# Designing a nanobody against a DUF2147 domain protein

The target is a DUF2147 domain-containing protein from Flavobacteriaceae.

Target sequence: MNKIYVLFTLIIMSNLSLAQDEKLVGTWVGNDKEGILIKFIFDDEGYVTMVSDGVEFGGKKFDVNGISASMKYKTDQSVNPHKVNYLLKDLSGEYPTTTMGGVYQYINDNSIKFRINPNLGESYDRFVDEVDEDTFILKKE

Starting nanobody, numbered sequentially rather than by an antibody scheme: QVQLQESGGGLVQPGGSLRLSCAASGTTRRLSYAGWYRQAPGKERELVASIPGRFARIYAESVEGRFTISRDNVKNTLYLQMNSLKPEDTAMYYCRDLLSDSWGQGTQVTVSS

Folding the sequences together gives this model.
Amino acid sequence: MNKIYVLFTLIIMSNLSLAQDEKLVGTWVGNDKEGILIKFIFDDEGYVTMVSDGVEFGGKKFDVNGISASMKYKTDQSVNPHKVNYLLKDLSGEYPTTTMGGVYQYINDNSIKFRINPNLGESYDRFVDEVDEDTFILKKE
Amino acid sequence: QVQLQESGGGLVQPGGSLRLSCAASGTTRRLSYAGWYRQAPGKERELVASIPGRFARIYAESVEGRFTISRDNVKNTLYLQMNSLKPEDTAMYYCRDLLSDSWGQGTQVTVSS
């Protein structure tokens, strides 16, 4: 009797820790310091696409140096600033899934700040005081 | 038509450093999807490092931790900083703009004592 209740409680707590940030779903748009158009597109199936000057990186299927890949996102809202990890998957299965990631913070209901580490296997855990080239301030379309 | 010109190659001792440059002309477009490739004698051309769409920096396993790719948007120039060079890094190094599929002429890097 008691063992069954403990197991049920652990399952519930485990599931709650995996919840996605549903407010991310949609298209976030802005310009960098040089006026380049930046978009981050989070879909409701858990895929993310980043766009710079019309060049896409991510989504359900895209080319990365001749490798067909997909990119999903996972969030952790239990920390401040919130964490986001991008999972870059080789669709052929030849190479293991690689991650990249960083942090995000809602400025208001329609504005968000991201800082994403471009080095695969690495992640940022904080923002920097001055907007660097890896920091993006975007508005929801 | 994008034109790419590599420079900075040369002869260096093992453990030394070089910085390669790739200047773009014939366009006002930034090199936002570009990379460095190399070809040793008798081998296929292979990826060394790339910046696909600004958002990722991708390195071949053989150079990770030793090489750093970067870009200067004002000069429209791609760089490859090569540290801790080894004899197996000896190759012709090429810059590539992946959007136009344009290649430079190459710059030779020779690592030998």

All structures and effects on binding are computed, not measured, and reflect how a structure prediction model judges the interface.

## CDR2 and CDR3

Step 1 applies A56D to the starting nanobody, the initial reference, whose Ala56 rests against target Phe57. Predicted binding is sharply reduced. The model cannot place the binder reliably, perhaps because a charge is costly to bury beside an aromatic ring.

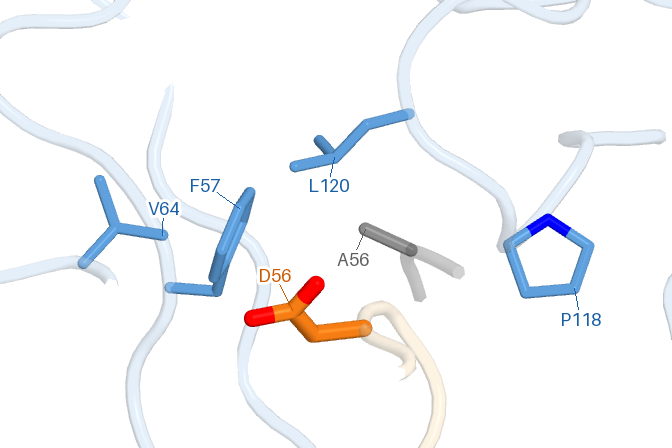
A56D near target Phe57, Val64, Pro118 and Leu120, with the old side chain gray, the new one orange and target residues blue. Each close-up shows one of several predicted models, with close polar atoms joined by dashes; the discussion ignores those that don't recur across predictions.

Step 2, L99R, replaces a CDR3 leucine lying against target Val55. Predicted binding is improved, and this design becomes the reference. Arg99 keeps that contact and hydrogen-bonds to the backbone of target Asp53, which binder Ser32 now also touches. Arginine probably suits the site by pairing a nonpolar stem with a polar tip.

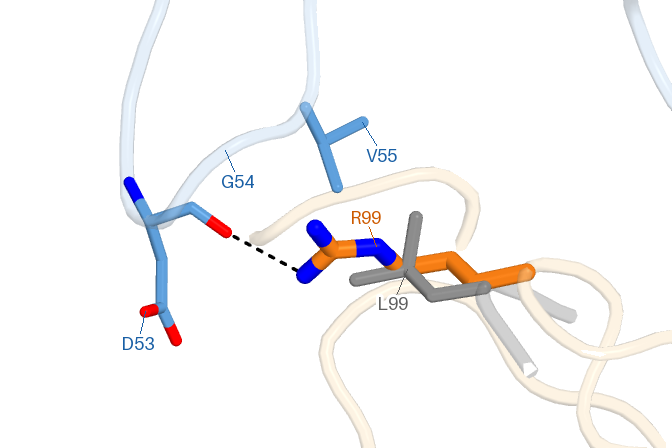
L99R with target Asp53, Gly54 and Val55.

## Around the acidic patch

Step 3 combines R30Y/G53S/R54K. Binder Arg30 pairs with target Glu34 and touches Ile36 and Asp53; Gly53 grazes target Val55. Arg54 pairs with target Asp32, touches Ile38 and Ser52, and bonds to the Glu133 backbone. The combination reduces predicted binding. Ser53 reaches target Phe57 and Lys54 keeps the salt bridge, but the backbone bond disappears and Tyr30 finds no stable partner. These losses may contribute, though no mutation can be singled out.

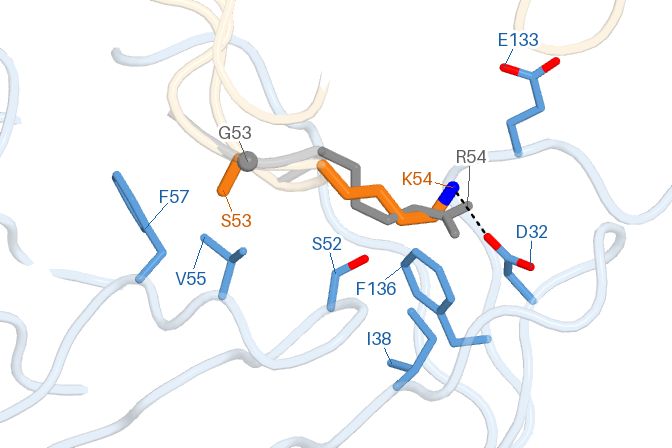
R54K and G53S with target Asp32, Ile38, Phe57 and Glu133.

Step 4 makes G53A alone, at the glycine skimming target Val55. Predicted binding is reduced. Ala53 meets target Phe57, while binder Ser32 loses target Asp53 and binder Tyr33 loses its bond to the target Asn65 backbone. In this setting, the methyl may displace neighboring loops.

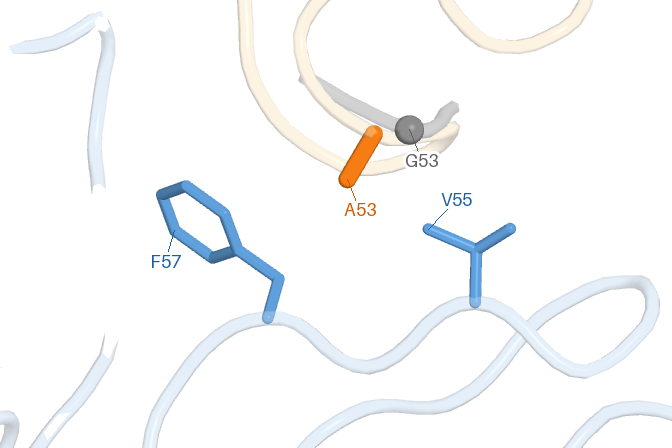
G53A with target Val55 and Phe57.

## The Asn65 and Pro118 loops of the target

In step 5, L98F changes a CDR3 leucine that only brushes target Asn65. The result is reduced predicted binding. Phe98 makes no lasting contact, and the same Ser32 and Tyr33 interactions disappear as in step 4, so the ring seems to disturb without contributing.

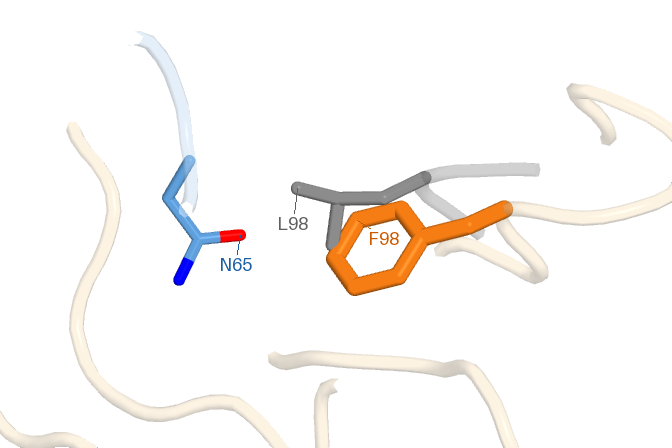
L98F beside target Asn65.

Step 6 is R57Y. Binder Arg57 lies against target Pro118, and their backbones share a hydrogen bond. Predicted binding is greatly reduced. Tyr57 keeps both interactions and adds target Asn119, but the binder shifts, again losing those Ser32 and Tyr33 contacts. The cost probably lies in that shift.

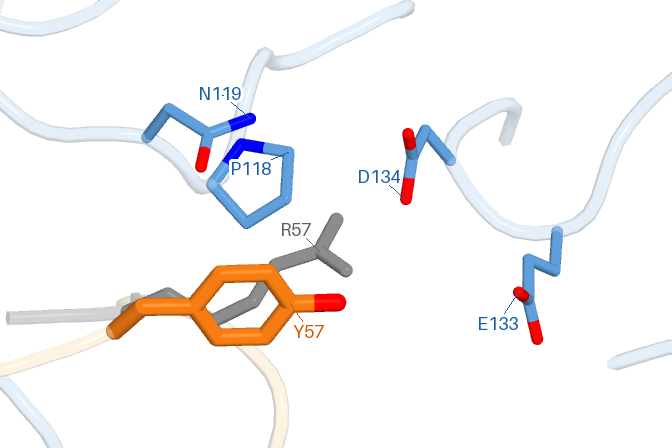
R57Y with target Pro118, Asn119, Glu133 and Asp134.

Step 7, S50T, alters a CDR2 serine hydrogen-bonded to target Asn65. This reduces predicted binding. Thr50 retains the bond, but binder Tyr33 loses its own to the same residue's backbone, suggesting that the added methyl crowds the site.

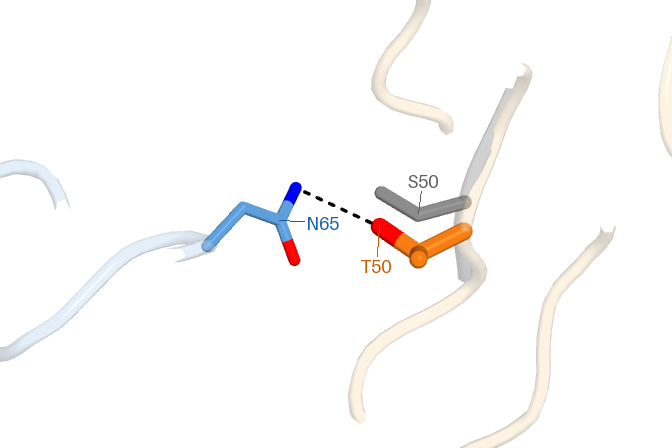
S50T beside target Asn65.

Step 8 makes S50W/Y59R/R99K. Binder Ser50 bonds to target Asn65, Tyr59 grazes target Asn119, and Arg99 holds target Asp53 and Val55. Predicted binding is strongly reduced. Trp50 leans on target Val64 and Asn65 without a hydrogen bond, Arg59 skims target Leu120 and Glu122, and Lys99 hardly reaches arginine's partners. The lost hydrogen bonds are a plausible cause, but the effects are not separated.

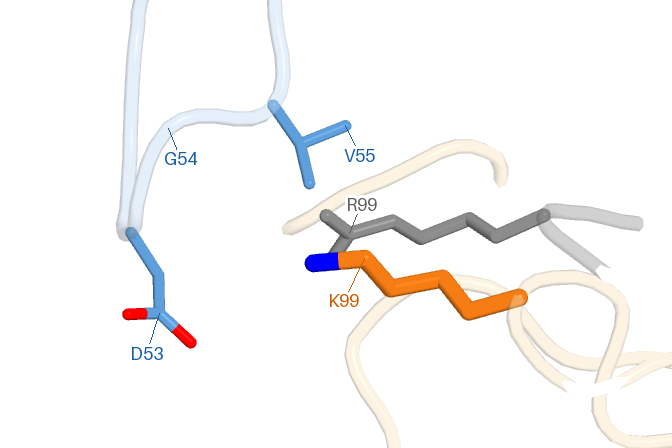
R99K with target Asp53, Gly54 and Val55.

## CDR1 and the salt bridges

Step 9 is Y33H. Binder Tyr33 touches target Val55 and hydrogen-bonds to Asp63 and the Asn65 backbone. Predicted binding is reduced. Of these partners His33 keeps only Val55, while binder Arg57 and Arg71 gain salt bridges to target Glu133. Histidine may place polar atoms in the interface without satisfying them.

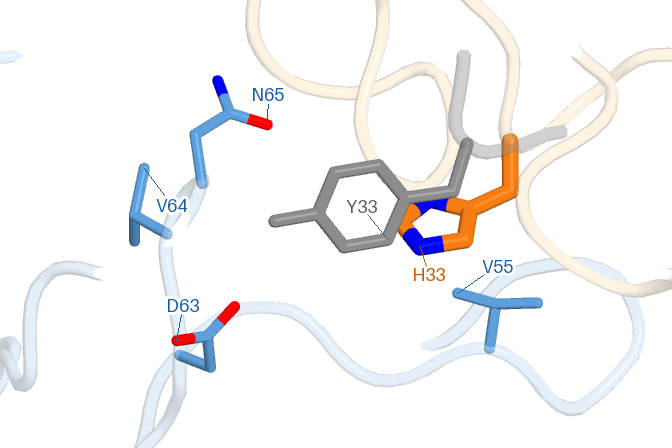
Y33H with target Val55, Asp63, Val64 and Asn65.

Step 10, R30N, replaces the arginine that pairs with target Glu34 and touches Ile36 and Asp53. The mutation reduces predicted binding. Asn30 only brushes the latter two, and is likely too short and uncharged for this acidic surface.

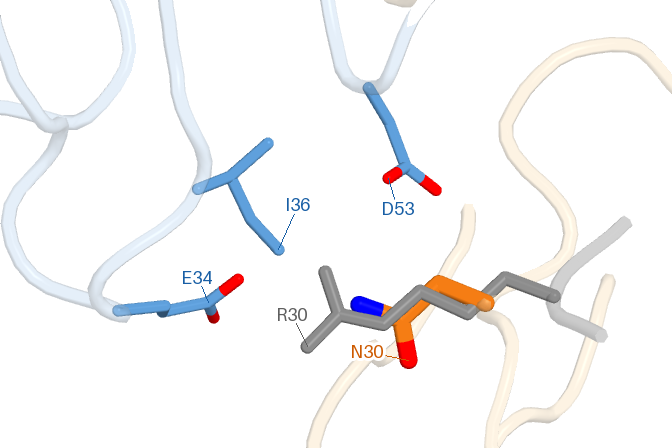
R30N with target Glu34, Ile36 and Asp53.

In step 11, R54Y replaces the arginine engaging target Asp32, Ile38, Ser52 and Glu133. Predicted binding comes out reduced. Tyr54 retains only target Ser52, which suggests that the positive charge matters here.

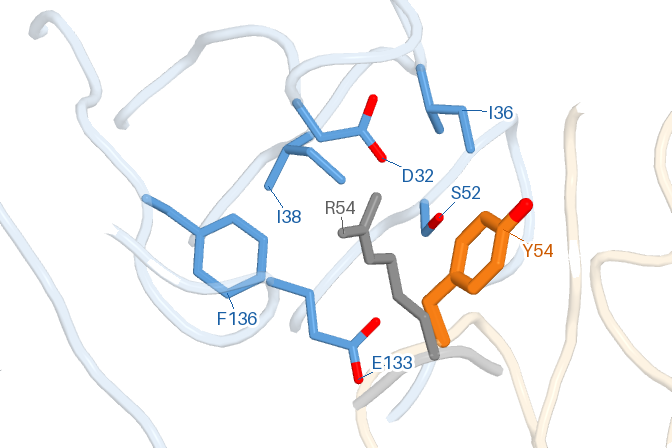
R54Y with target Asp32, Ile38, Ser52 and Glu133.

Step 12, Y33G, changes the tyrosine contacting target Val55, Asp63 and Asn65. Predicted binding is greatly reduced. Gly33 has no persistent contact, and binder Ser32 and Arg54 lose target Asp53 and Ser52, respectively. Glycine may leave CDR1 too flexible.

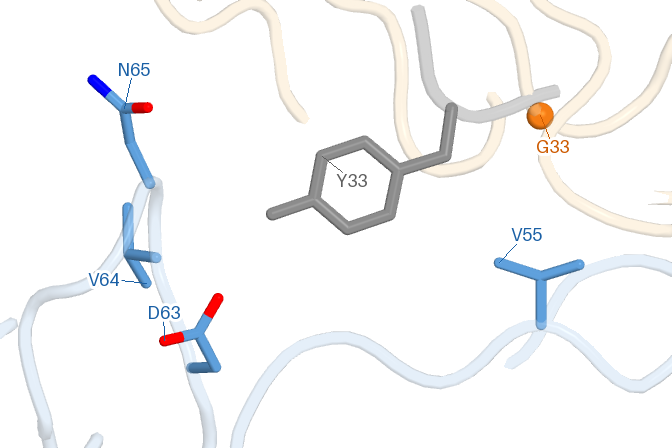
Y33G with target Val55, Asp63, Val64 and Asn65.

Step 13, Y33A, changes the same tyrosine, with its contacts to target Val55, Asp63 and Asn65. Predicted binding is improved, and the reference now carries Y33A/L99R. Ala33 merely grazes target Val55, and binder Arg54 loses its bond to target Glu133, so the contacts do not explain the gain. Alanine might relieve crowding from a ring while restraining the backbone more than glycine does.

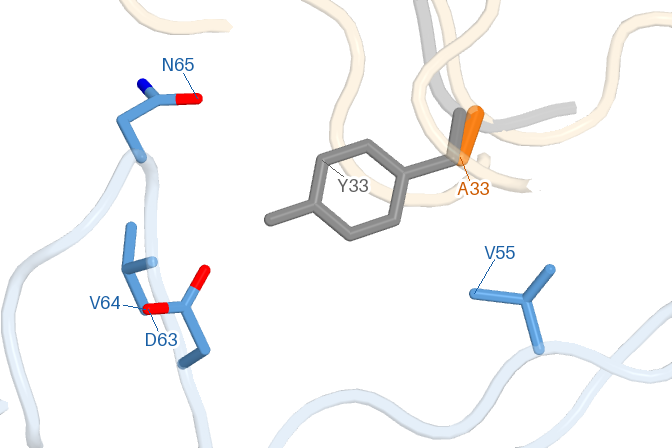
Y33A with target Val55, Asp63, Val64 and Asn65.

## CDR2 against target Phe57 and Asn65

Step 14 makes S50K at the serine bonded to target Asn65. Predicted binding is sharply reduced. Lys50 touches that residue without a hydrogen bond, and binder Arg30 loses the salt bridge to target Asp53 that it makes in this reference. A long, charged side chain appears to fit poorly.

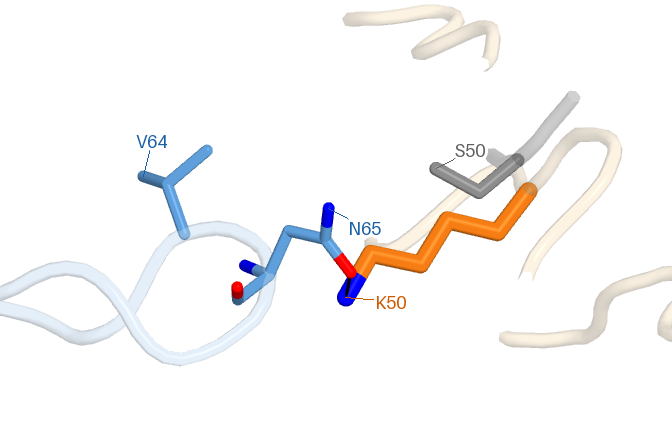
S50K with target Val64 and Asn65.

Step 15 applies G53A to the Ala33 reference, where Gly53 still skims target Val55. Predicted binding is essentially unchanged, and the reference stays. Ala53 again meets target Phe57, this time with no losses elsewhere. Its effect seems to depend on its surroundings, since only binder position 33 differs from step 4.

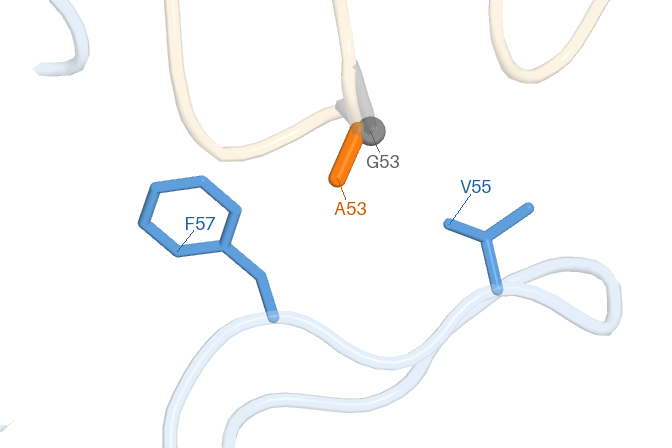
G53A with target Val55 and Phe57.

Step 16 combines S50Y/A56V/Y59S. These binder positions respectively bond to target Asn65, touch Phe57 and graze Asn119. Together the mutations reduce predicted binding. Tyr50 bonds to the target Asn65 backbone, Val56 adds target Met100, and Ser59 has no stable partner. Binder Arg30 loses its salt bridge to target Asp53 and Arg54 loses target Ile38, possibly because the extra bulk moves the loops.

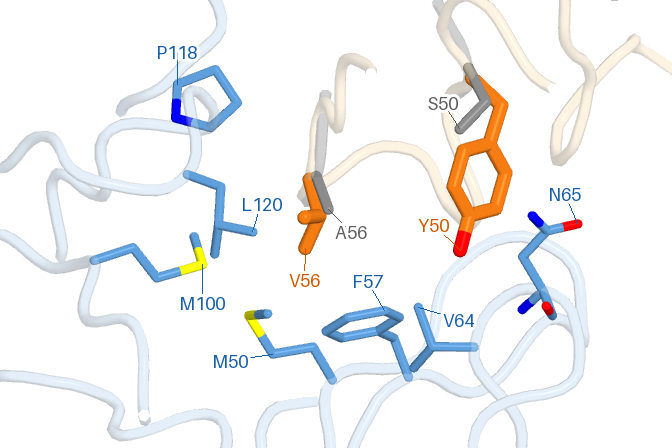
A56V and S50Y with target Phe57, Val64, Asn65 and Met100.

Step 17 combines T28D/P52Y/G53A. Binder Thr28 has no stable target contact, Pro52 rests on target Phe57, and Gly53 brushes target Val55. Predicted binding is improved, and all three mutations join the reference. Tyr52 spans target Val55, Phe57, Val64 and Asn65, hydrogen-bonding to the last through both side chain and backbone. Ala53 settles against target Val55, while Asp28 stays unengaged. Binder Ser32 gains a bond to the target Asp53 backbone, and Arg54 adds salt bridges to target Glu34 and Glu133 while leaving Ile38 and Ser52. The broader coverage may explain the gain, but no mutation's share is established.

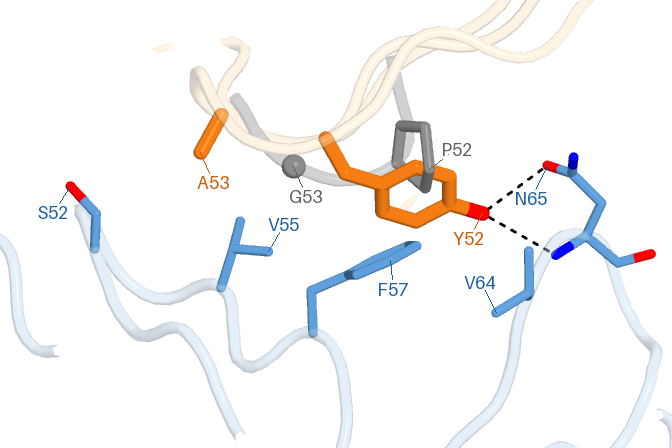
P52Y and G53A with target Val55, Phe57, Val64 and Asn65.

Step 18 makes S32W/R54M/A56F. Binder Ser32 bonds to target Asp53, Arg54 pairs with target Asp32, Glu34 and Glu133, and Ala56 touches target Phe57. Predicted binding is strongly reduced. Trp32 reaches target Ser52, Val55, Glu56 and Phe57, and Phe56 adds target Leu88 and Met100. However, Met54 forms no salt bridges, binder Tyr52 and Ala53 leave target Val55, and Arg99 loses its hydrogen bond. The added nonpolar contact apparently cannot offset these losses.

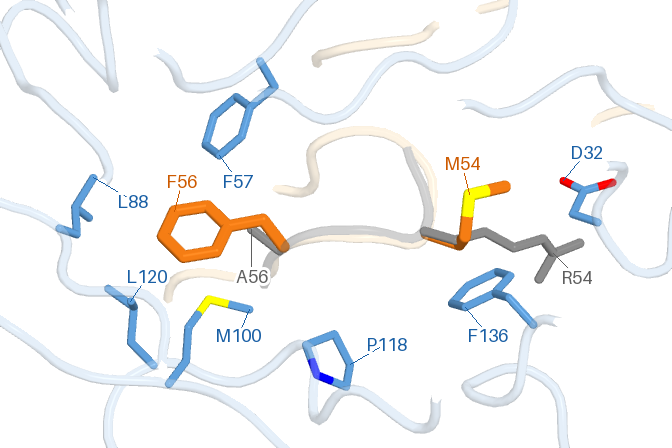
R54M and A56F with target Asp32, Phe57, Leu88, Met100 and Phe136.

## The whole interface

The best design comes from step 17 and carries T28D/Y33A/P52Y/G53A/L99R. Its predicted binding is greatly improved over the start, and its interface is modelled with confidence.

Its sequence is: QVQLQESGGGLVQPGGSLRLSCAASGTDRRLSAAGWYRQAPGKERELVASIYARFARIYAESVEGRFTISRDNVKNTLYLQMNSLKPEDTAMYYCRDLRSDSWGQGTQVTVSS

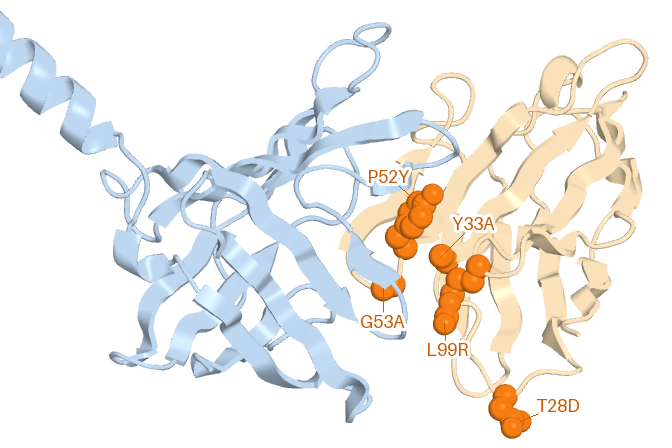
The final complex, with the target pale blue, the binder pale orange and side chains that differ from the start as orange spheres.

The predictions favor an aromatic CDR2 core. Binder Phe55, never varied here, sits against target Ile38, Phe40, Met50, Val51, Ser52 and Phe57. Binder Tyr52, introduced alongside Ala53 and Asp28, extends that core toward target Asn65.

Around it, they favor binder arginines: at 30 and 54 facing the target's acidic side chains, at 99 reaching the target Asp53 backbone, and at 57 beside target Pro118. Small binder residues fare best in between, with serine at 50 bonding to target Asn65, serine at 32 bonding to target Asp53, and alanine at 33 and 56.

The predictions disfavor aspartate at binder position 56, glycine or histidine at 33, larger residues at 50, and neutral replacements for the arginines at 30, 54 and 57. A bulkier side chain often gains local contacts while predicted binding falls, so each gain needs weighing against what the other loops lose.